User: The target is the archaeal ribonuclease VapC: MTEHYYFDTSIWIDIYDKRGYHGEAAKKLMEKIIMGDHLILYSDIIILELKKLDFSEQEILALFKIAKPDHMRRVHTSKEHIEQARKLAKERDVPLGDALHALLTRENDAQLVSRDRDFEKLKDITITKKPEDLL

The starting minibinder is: RRKSAAEALFEDLKEATPEQFEVLVMYVLDDEELEQYEELVEKYGSVEELINSGGIEELKAIVNQ

Computed backbone of the complex, before any changes:
Amino acid sequence: MTEHYYFDTSIWIDIYDKRGYHGEAAKKLMEKIIMGDHLILYSDIIILELKKLDFSEQEILALFKIAKPDHMRRVHTSKEHIEQARKLAKERDVPLGDALHALLTRENDAQLVSRDRDFEKLKDITITKKPEDLL
Amino acid sequence: RRKSAAEALFEDLKEATPEQFEVLVMYVLDDEELEQYEELVEKYGSVEELINSGGIEELKAIVNQ
């Protein structure tokens, strides 16, 4: 059975930085997903967040290259998803991006991967795990 | 930080479909800015006309207030 994973933006940054335990754990998880023939899901919002952190198109392409095209899949983000995320973010006092990632993860039956403690406020929507907890 | 949220937004908007354009705009803008954006879309008649008629410059003004 193909498993779906959704990395929040910080996990992609950990892979890019290549430093320390966090970088190694994130890369090992990515390799495990590829070897198991599973999928990493991403949204256009992940791409926007990386560009906000000054990643170029070339850097984003390079970052995704190991897993694309066979082990990554773009998920649809709609106007309705943003509306739901804005409401949820206000209700739970979490960043809009975290609310959106949780909602997209649930809709796509994925495992959300993150170290961000704000997802504890969203655990009724989706359960979040750190990379090392999935190795 | 080399780019603001606005700069990152407008780089993505260059080739966005009208639907993707709205998704990205709604993600970036706060509630007050969204009200101004909605008025701007009405002024142009549609999101597609806003994009095609240079309305992006007015959108930049909203974001940079």

All structures and substitution effects here are predictions, not measurements. What does p.Ala5Glu do in the binder's first helix?

Model: It is computed to be favorable and becomes the current lead. Ala5 rests against target Lys52, and glutamate keeps that contact while adding a salt bridge. Pairing an acid with this lysine plausibly explains the gain.

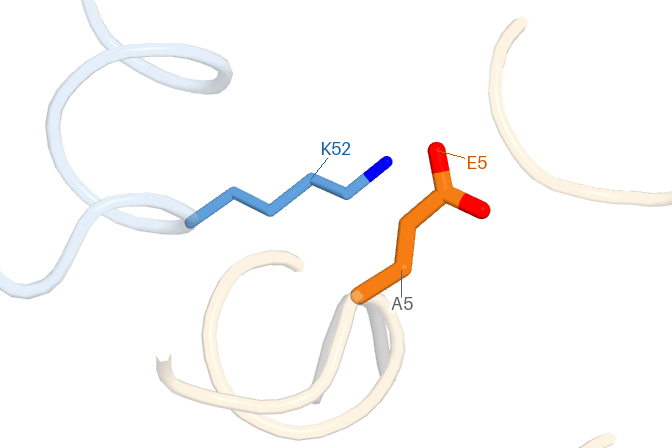
The p.Ala5Glu substitution beside target Lys52, with the old side chain gray, the new one orange and the target blue. These views use one predicted model apiece and draw its polar contacts as dashes; the discussion ignores those that don't recur across predictions.

User: How about p.Asp31Asn, in the third helix?

Model: The prediction is about level with the current lead, so Asp31 stays. Its salt bridges to target Arg86 and Lys90 disappear with neutral asparagine, which only grazes Arg86. New contacts from binder Glu11 and Glu19, to target Lys51 and His76 respectively, may compensate.

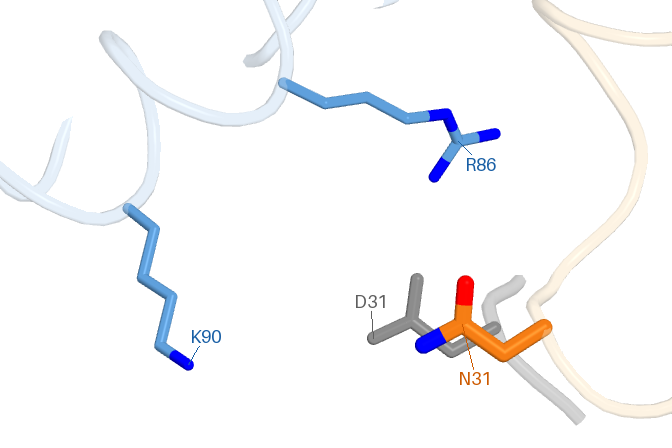
The p.Asp31Asn substitution with target Arg86 and Lys90.

User: And p.Lys3Asn, in the N-terminal loop?

Model: It is expected neither to help nor to hurt, and is not kept. Lys3 packs and forms a salt bridge with target Asp54, and its backbone hydrogen-bonds to that of target Lys52. Asparagine holds no lasting contact, which suggests these interactions contribute little.

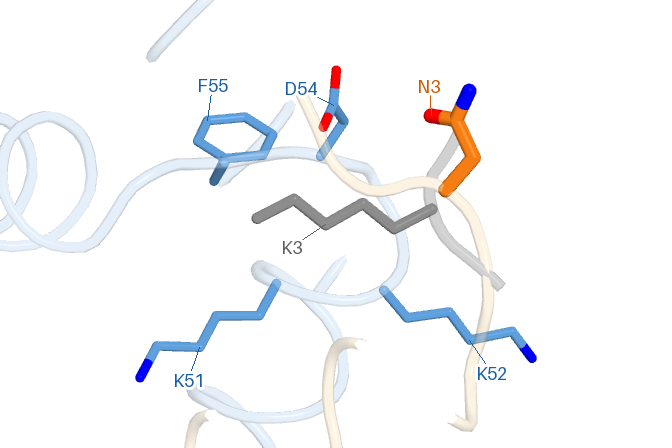
The p.Lys3Asn substitution near target Lys51, Lys52, Asp54 and Phe55.

User: What happens with p.Tyr27Phe, in the second helix?

Model: This variant is a comparable predicted binder, and Tyr27 remains. Both rings nestle among target Ile45, Leu48, Ile82, Leu96, Gly97 and Leu100, but phenylalanine lacks the hydroxyl that bonds to target Glu49. Elsewhere, binder Leu9, Leu24 and Leu34 gain contacts while Lys3 and Glu5 lose some. The hydroxyl appears dispensable.

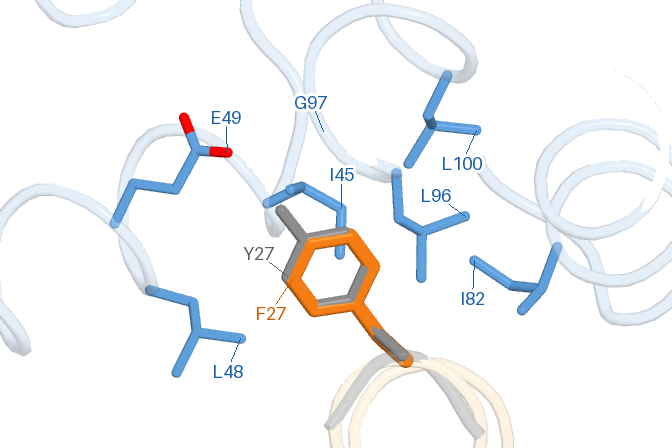
The p.Tyr27Phe substitution among target Ile45, Leu48, Glu49, Ile82 and Leu96.

User: What about p.Lys3Arg?

Model: It is computed to be neutral, leaving the current lead in place. Arginine keeps the positive charge but not lysine's contacts with target Lys52 and Asp54, again suggesting that this loop position matters little.

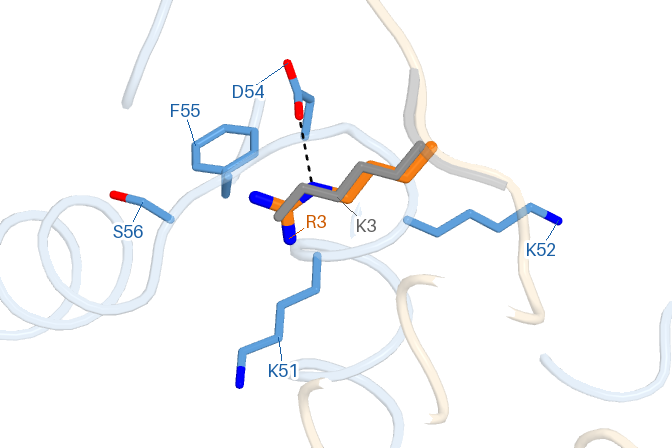
The p.Lys3Arg substitution near target Lys52, Asp54 and their neighbors.

User: How does p.Glu22Arg fare in the second helix?

Model: It is a far poorer predicted binder and is dropped. Glu22 lies against target Lys79 and forms a salt bridge with it, whereas the arginine variant cannot be placed reliably on the target. Repulsion between two positive side chains is a reasonable inference, though there are no dependable contacts to check it against.

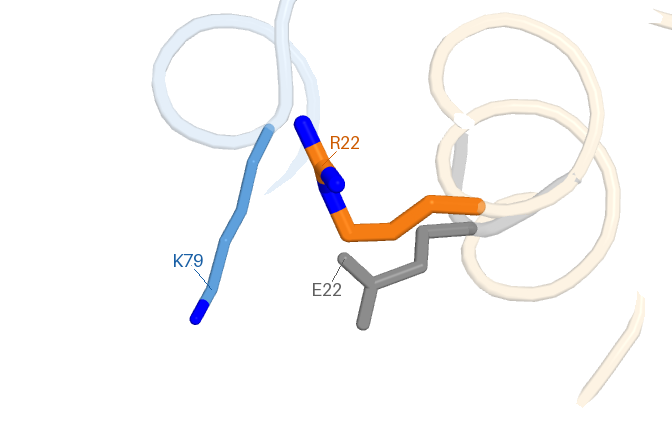
The p.Glu22Arg substitution beside target Lys79.

User: And p.Asp31Glu?

Model: The computed effect is negligible, so aspartate is retained. The longer acid loses the salt bridges to target Arg86 and Lys90 and finds no stable partner, while binder Glu19 picks up target His76. As with asparagine, those bridges look expendable.

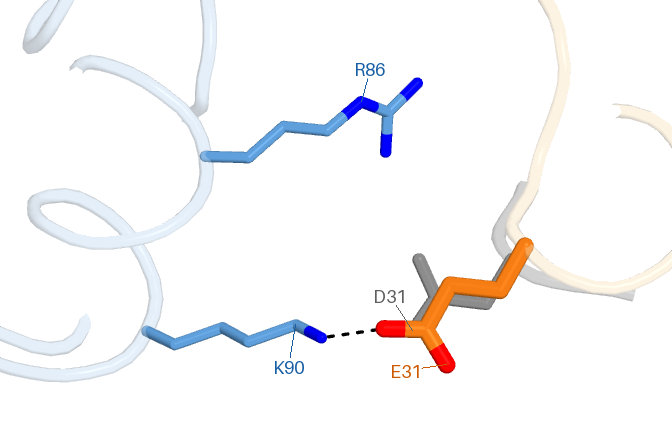
The p.Asp31Glu substitution with target Arg86 and Lys90.

User: What does p.Tyr27Met do?

Model: It is expected to hurt badly and is discarded. Tyrosine occupies the target's hydrophobic pocket and bonds to its Glu49, but with methionine no trustworthy binding arrangement emerges. A slender, flexible chain probably cannot replace a broad, rigid ring, despite being nonpolar.

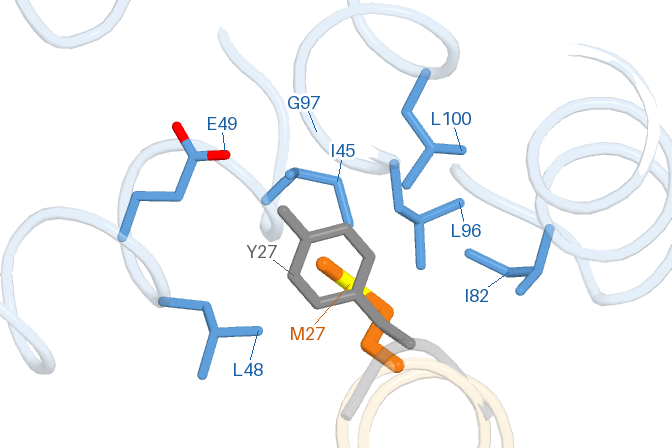
The p.Tyr27Met substitution among target Ile45, Leu48, Glu49, Ile82 and Leu96.

User: And p.Tyr27Trp?

Model: That is computed to be unfavorable, so tyrosine stays. Tryptophan reaches most of the same pocket, but loses target Leu48 and touches target Glu49 without a hydrogen bond. Binder Lys3 and Ala8 also lose contacts, although Leu34 gains one. The larger ring may shift how the binder sits.

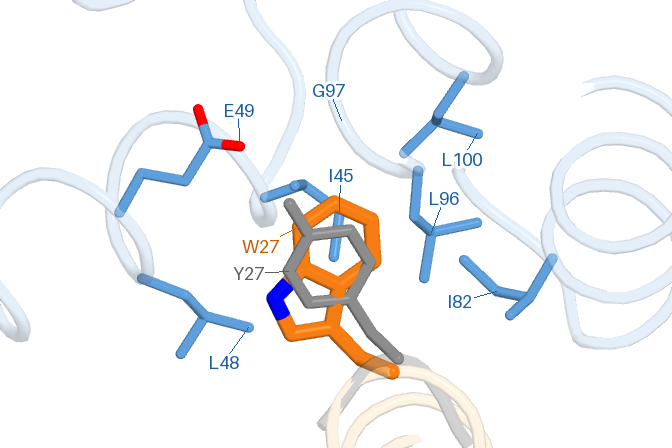
The p.Tyr27Trp substitution among target Ile45, Leu48, Glu49, Ile82 and Leu96.

User: What about p.Asp12Met, in the first helix?

Model: This variant is a far better predicted binder and becomes the current lead, carrying Glu5 with it. Asp12 touches target Leu48 and Lys51, forming a salt bridge with the lysine. Methionine gives up the bridge, keeps both neighbors and also reaches target Ile47. Two nonpolar residues and a lysine's hydrocarbon stem likely suit methionine better than a charged group, which is costly to shield from water.

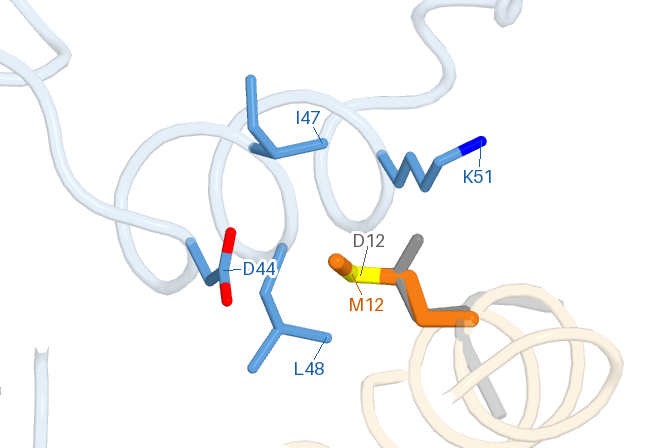
The p.Asp12Met substitution with target Asp44, Ile47, Leu48 and Lys51.

User: How does p.Tyr27Leu compare?

Model: It is a poorer predicted binder than the current lead and is set aside. Leucine still meets target Ile45, Leu48 and Ile82, but misses Leu96, Gly97 and Leu100. Tyrosine's hydrogen bonds to target Glu49 and the Gly97 backbone also go. Binder Val28 gains a contact while Leu24 and Met26 lose some packing. Leucine seems too short to fill the pocket.

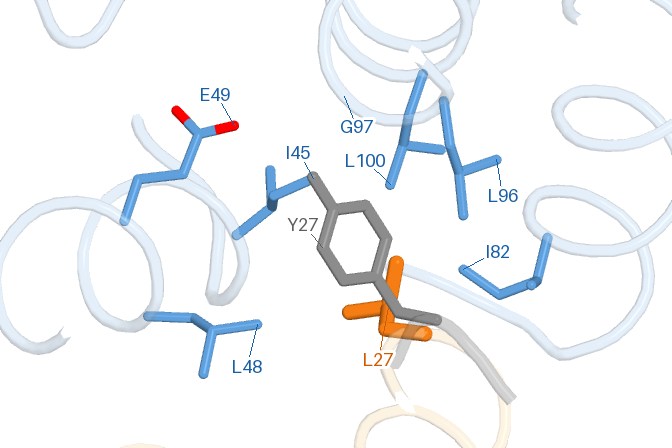
The p.Tyr27Leu substitution among target Ile45, Leu48, Ile82, Leu96, Gly97 and Leu100.

User: And p.Leu29Ile, in the loop after the second helix?

Model: No real change is predicted, and Leu29 is kept. Either residue hydrogen-bonds to target Arg86 through the binder's backbone, which presumably makes the side-chain swap unimportant.

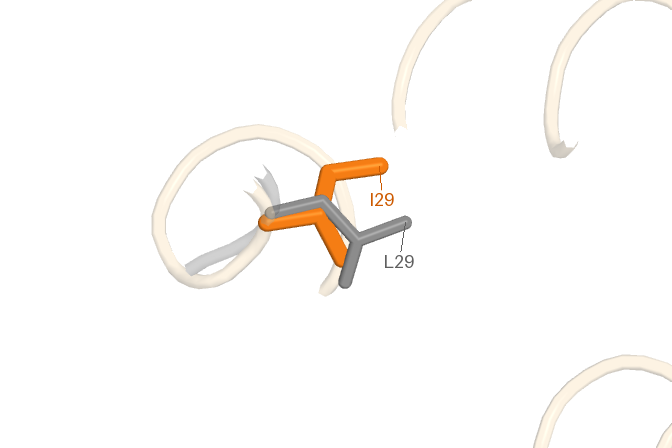
The p.Leu29Ile substitution, with no target residue near enough to draw.

User: What happens with p.Glu22Gln?

Model: It is computed to be neutral and is not adopted. In the current lead, Glu22 leans on target Lys79 without a salt bridge, and glutamine only brushes it. Taken with the arginine variant, this suggests that avoiding a positive charge matters more than having a negative one.

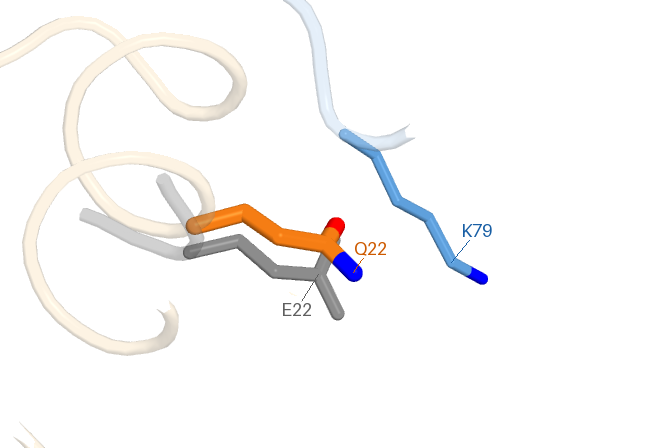
The p.Glu22Gln substitution beside target Lys79.

User: How about p.Leu34Gln, in the third helix?

Model: Predicted binding is about the same, so the current lead stands. Leu34 lies against target Arg86, while glutamine makes no persistent contact. Binder Asp31 loses its bridge to that arginine as Tyr27 gains a backbone hydrogen bond to it, and binder Leu24 leaves target Leu48. The contacts around the arginine seem adaptable.

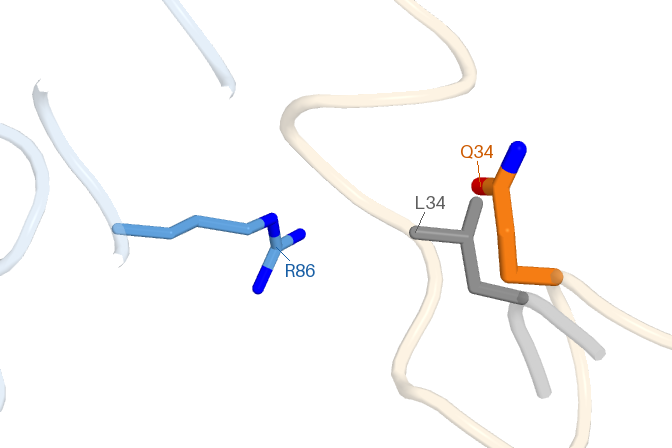
The p.Leu34Gln substitution beside target Arg86.

User: What does p.Ala8Asp do in the first helix?

Model: It is expected to hurt, and Ala8 stays. Alanine tucks against target Lys51 and Lys52, but aspartate touches only Lys51 and forms a salt bridge with neither. The spot may favor a small nonpolar group, and aspartate is also less suited to helices.

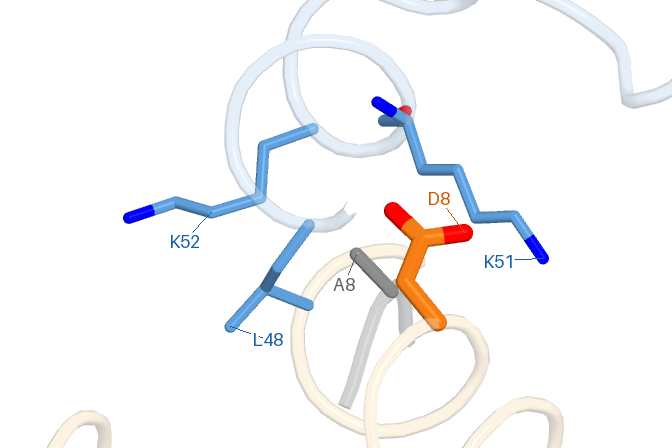
The p.Ala8Asp substitution with target Leu48, Lys51 and Lys52.

User: And p.Met26Pro, in the second helix?

Model: It is a similar predicted binder and is not carried forward. Proline loses methionine's packing against target Lys79, Ile82 and Glu83, but keeps the backbone hydrogen bond to target Arg86. The contacts do not explain why that loss, or a proline in this helix, is tolerated.

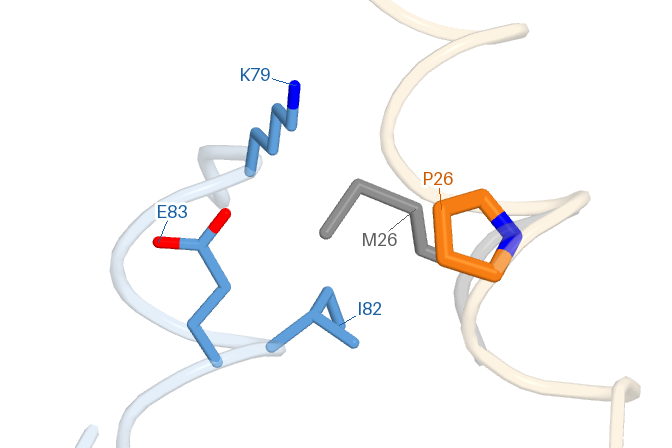
The p.Met26Pro substitution with target Lys79, Ile82 and Glu83.

User: Which design comes out best overall?

Model: The p.Ala5Glu/p.Asp12Met variant, a far better predicted binder than the starting design, with a confidently modelled interface: RRKSEAEALFEMLKEATPEQFEVLVMYVLDDEELEQYEELVEKYGSVEELINSGGIEELKAIVNQ

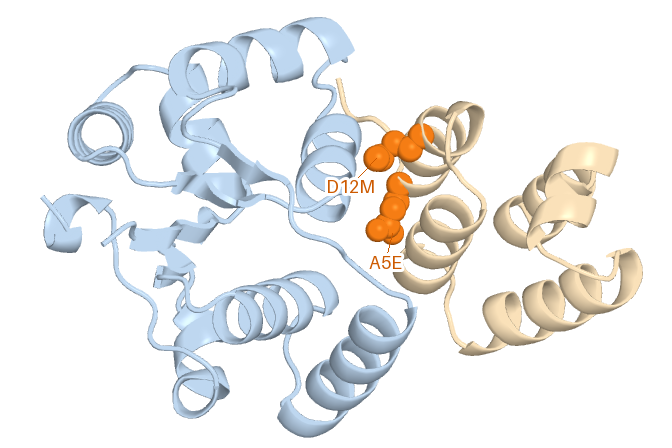
The final complex, with the target pale blue, the binder pale orange and the p.Ala5Glu/p.Asp12Met side chains as orange spheres.

User: What does this target want from a binder?

Model: The predictions chiefly favor well-fitted nonpolar packing. Binder position 27 calls for tyrosine or phenylalanine in the pocket lined by target Ile45, Leu48, Ile82, Leu96 and Leu100. At binder position 12, methionine against target Ile47, Leu48 and Lys51 is strongly preferred to aspartate. Alanine suits binder position 8, and glutamate is favored at position 5 beside target Lys52, although their salt bridge is absent from the final model.

On the binder, the predictions argue against leucine, tryptophan and especially methionine at 27, aspartate at 8, and arginine at 22, where glutamate or glutamine serves. Positions 3, 26, 29, 31 and 34 tolerate the substitutions tried, even where salt bridges are lost, so a contact seen in a model is not necessarily one that predicted binding depends on.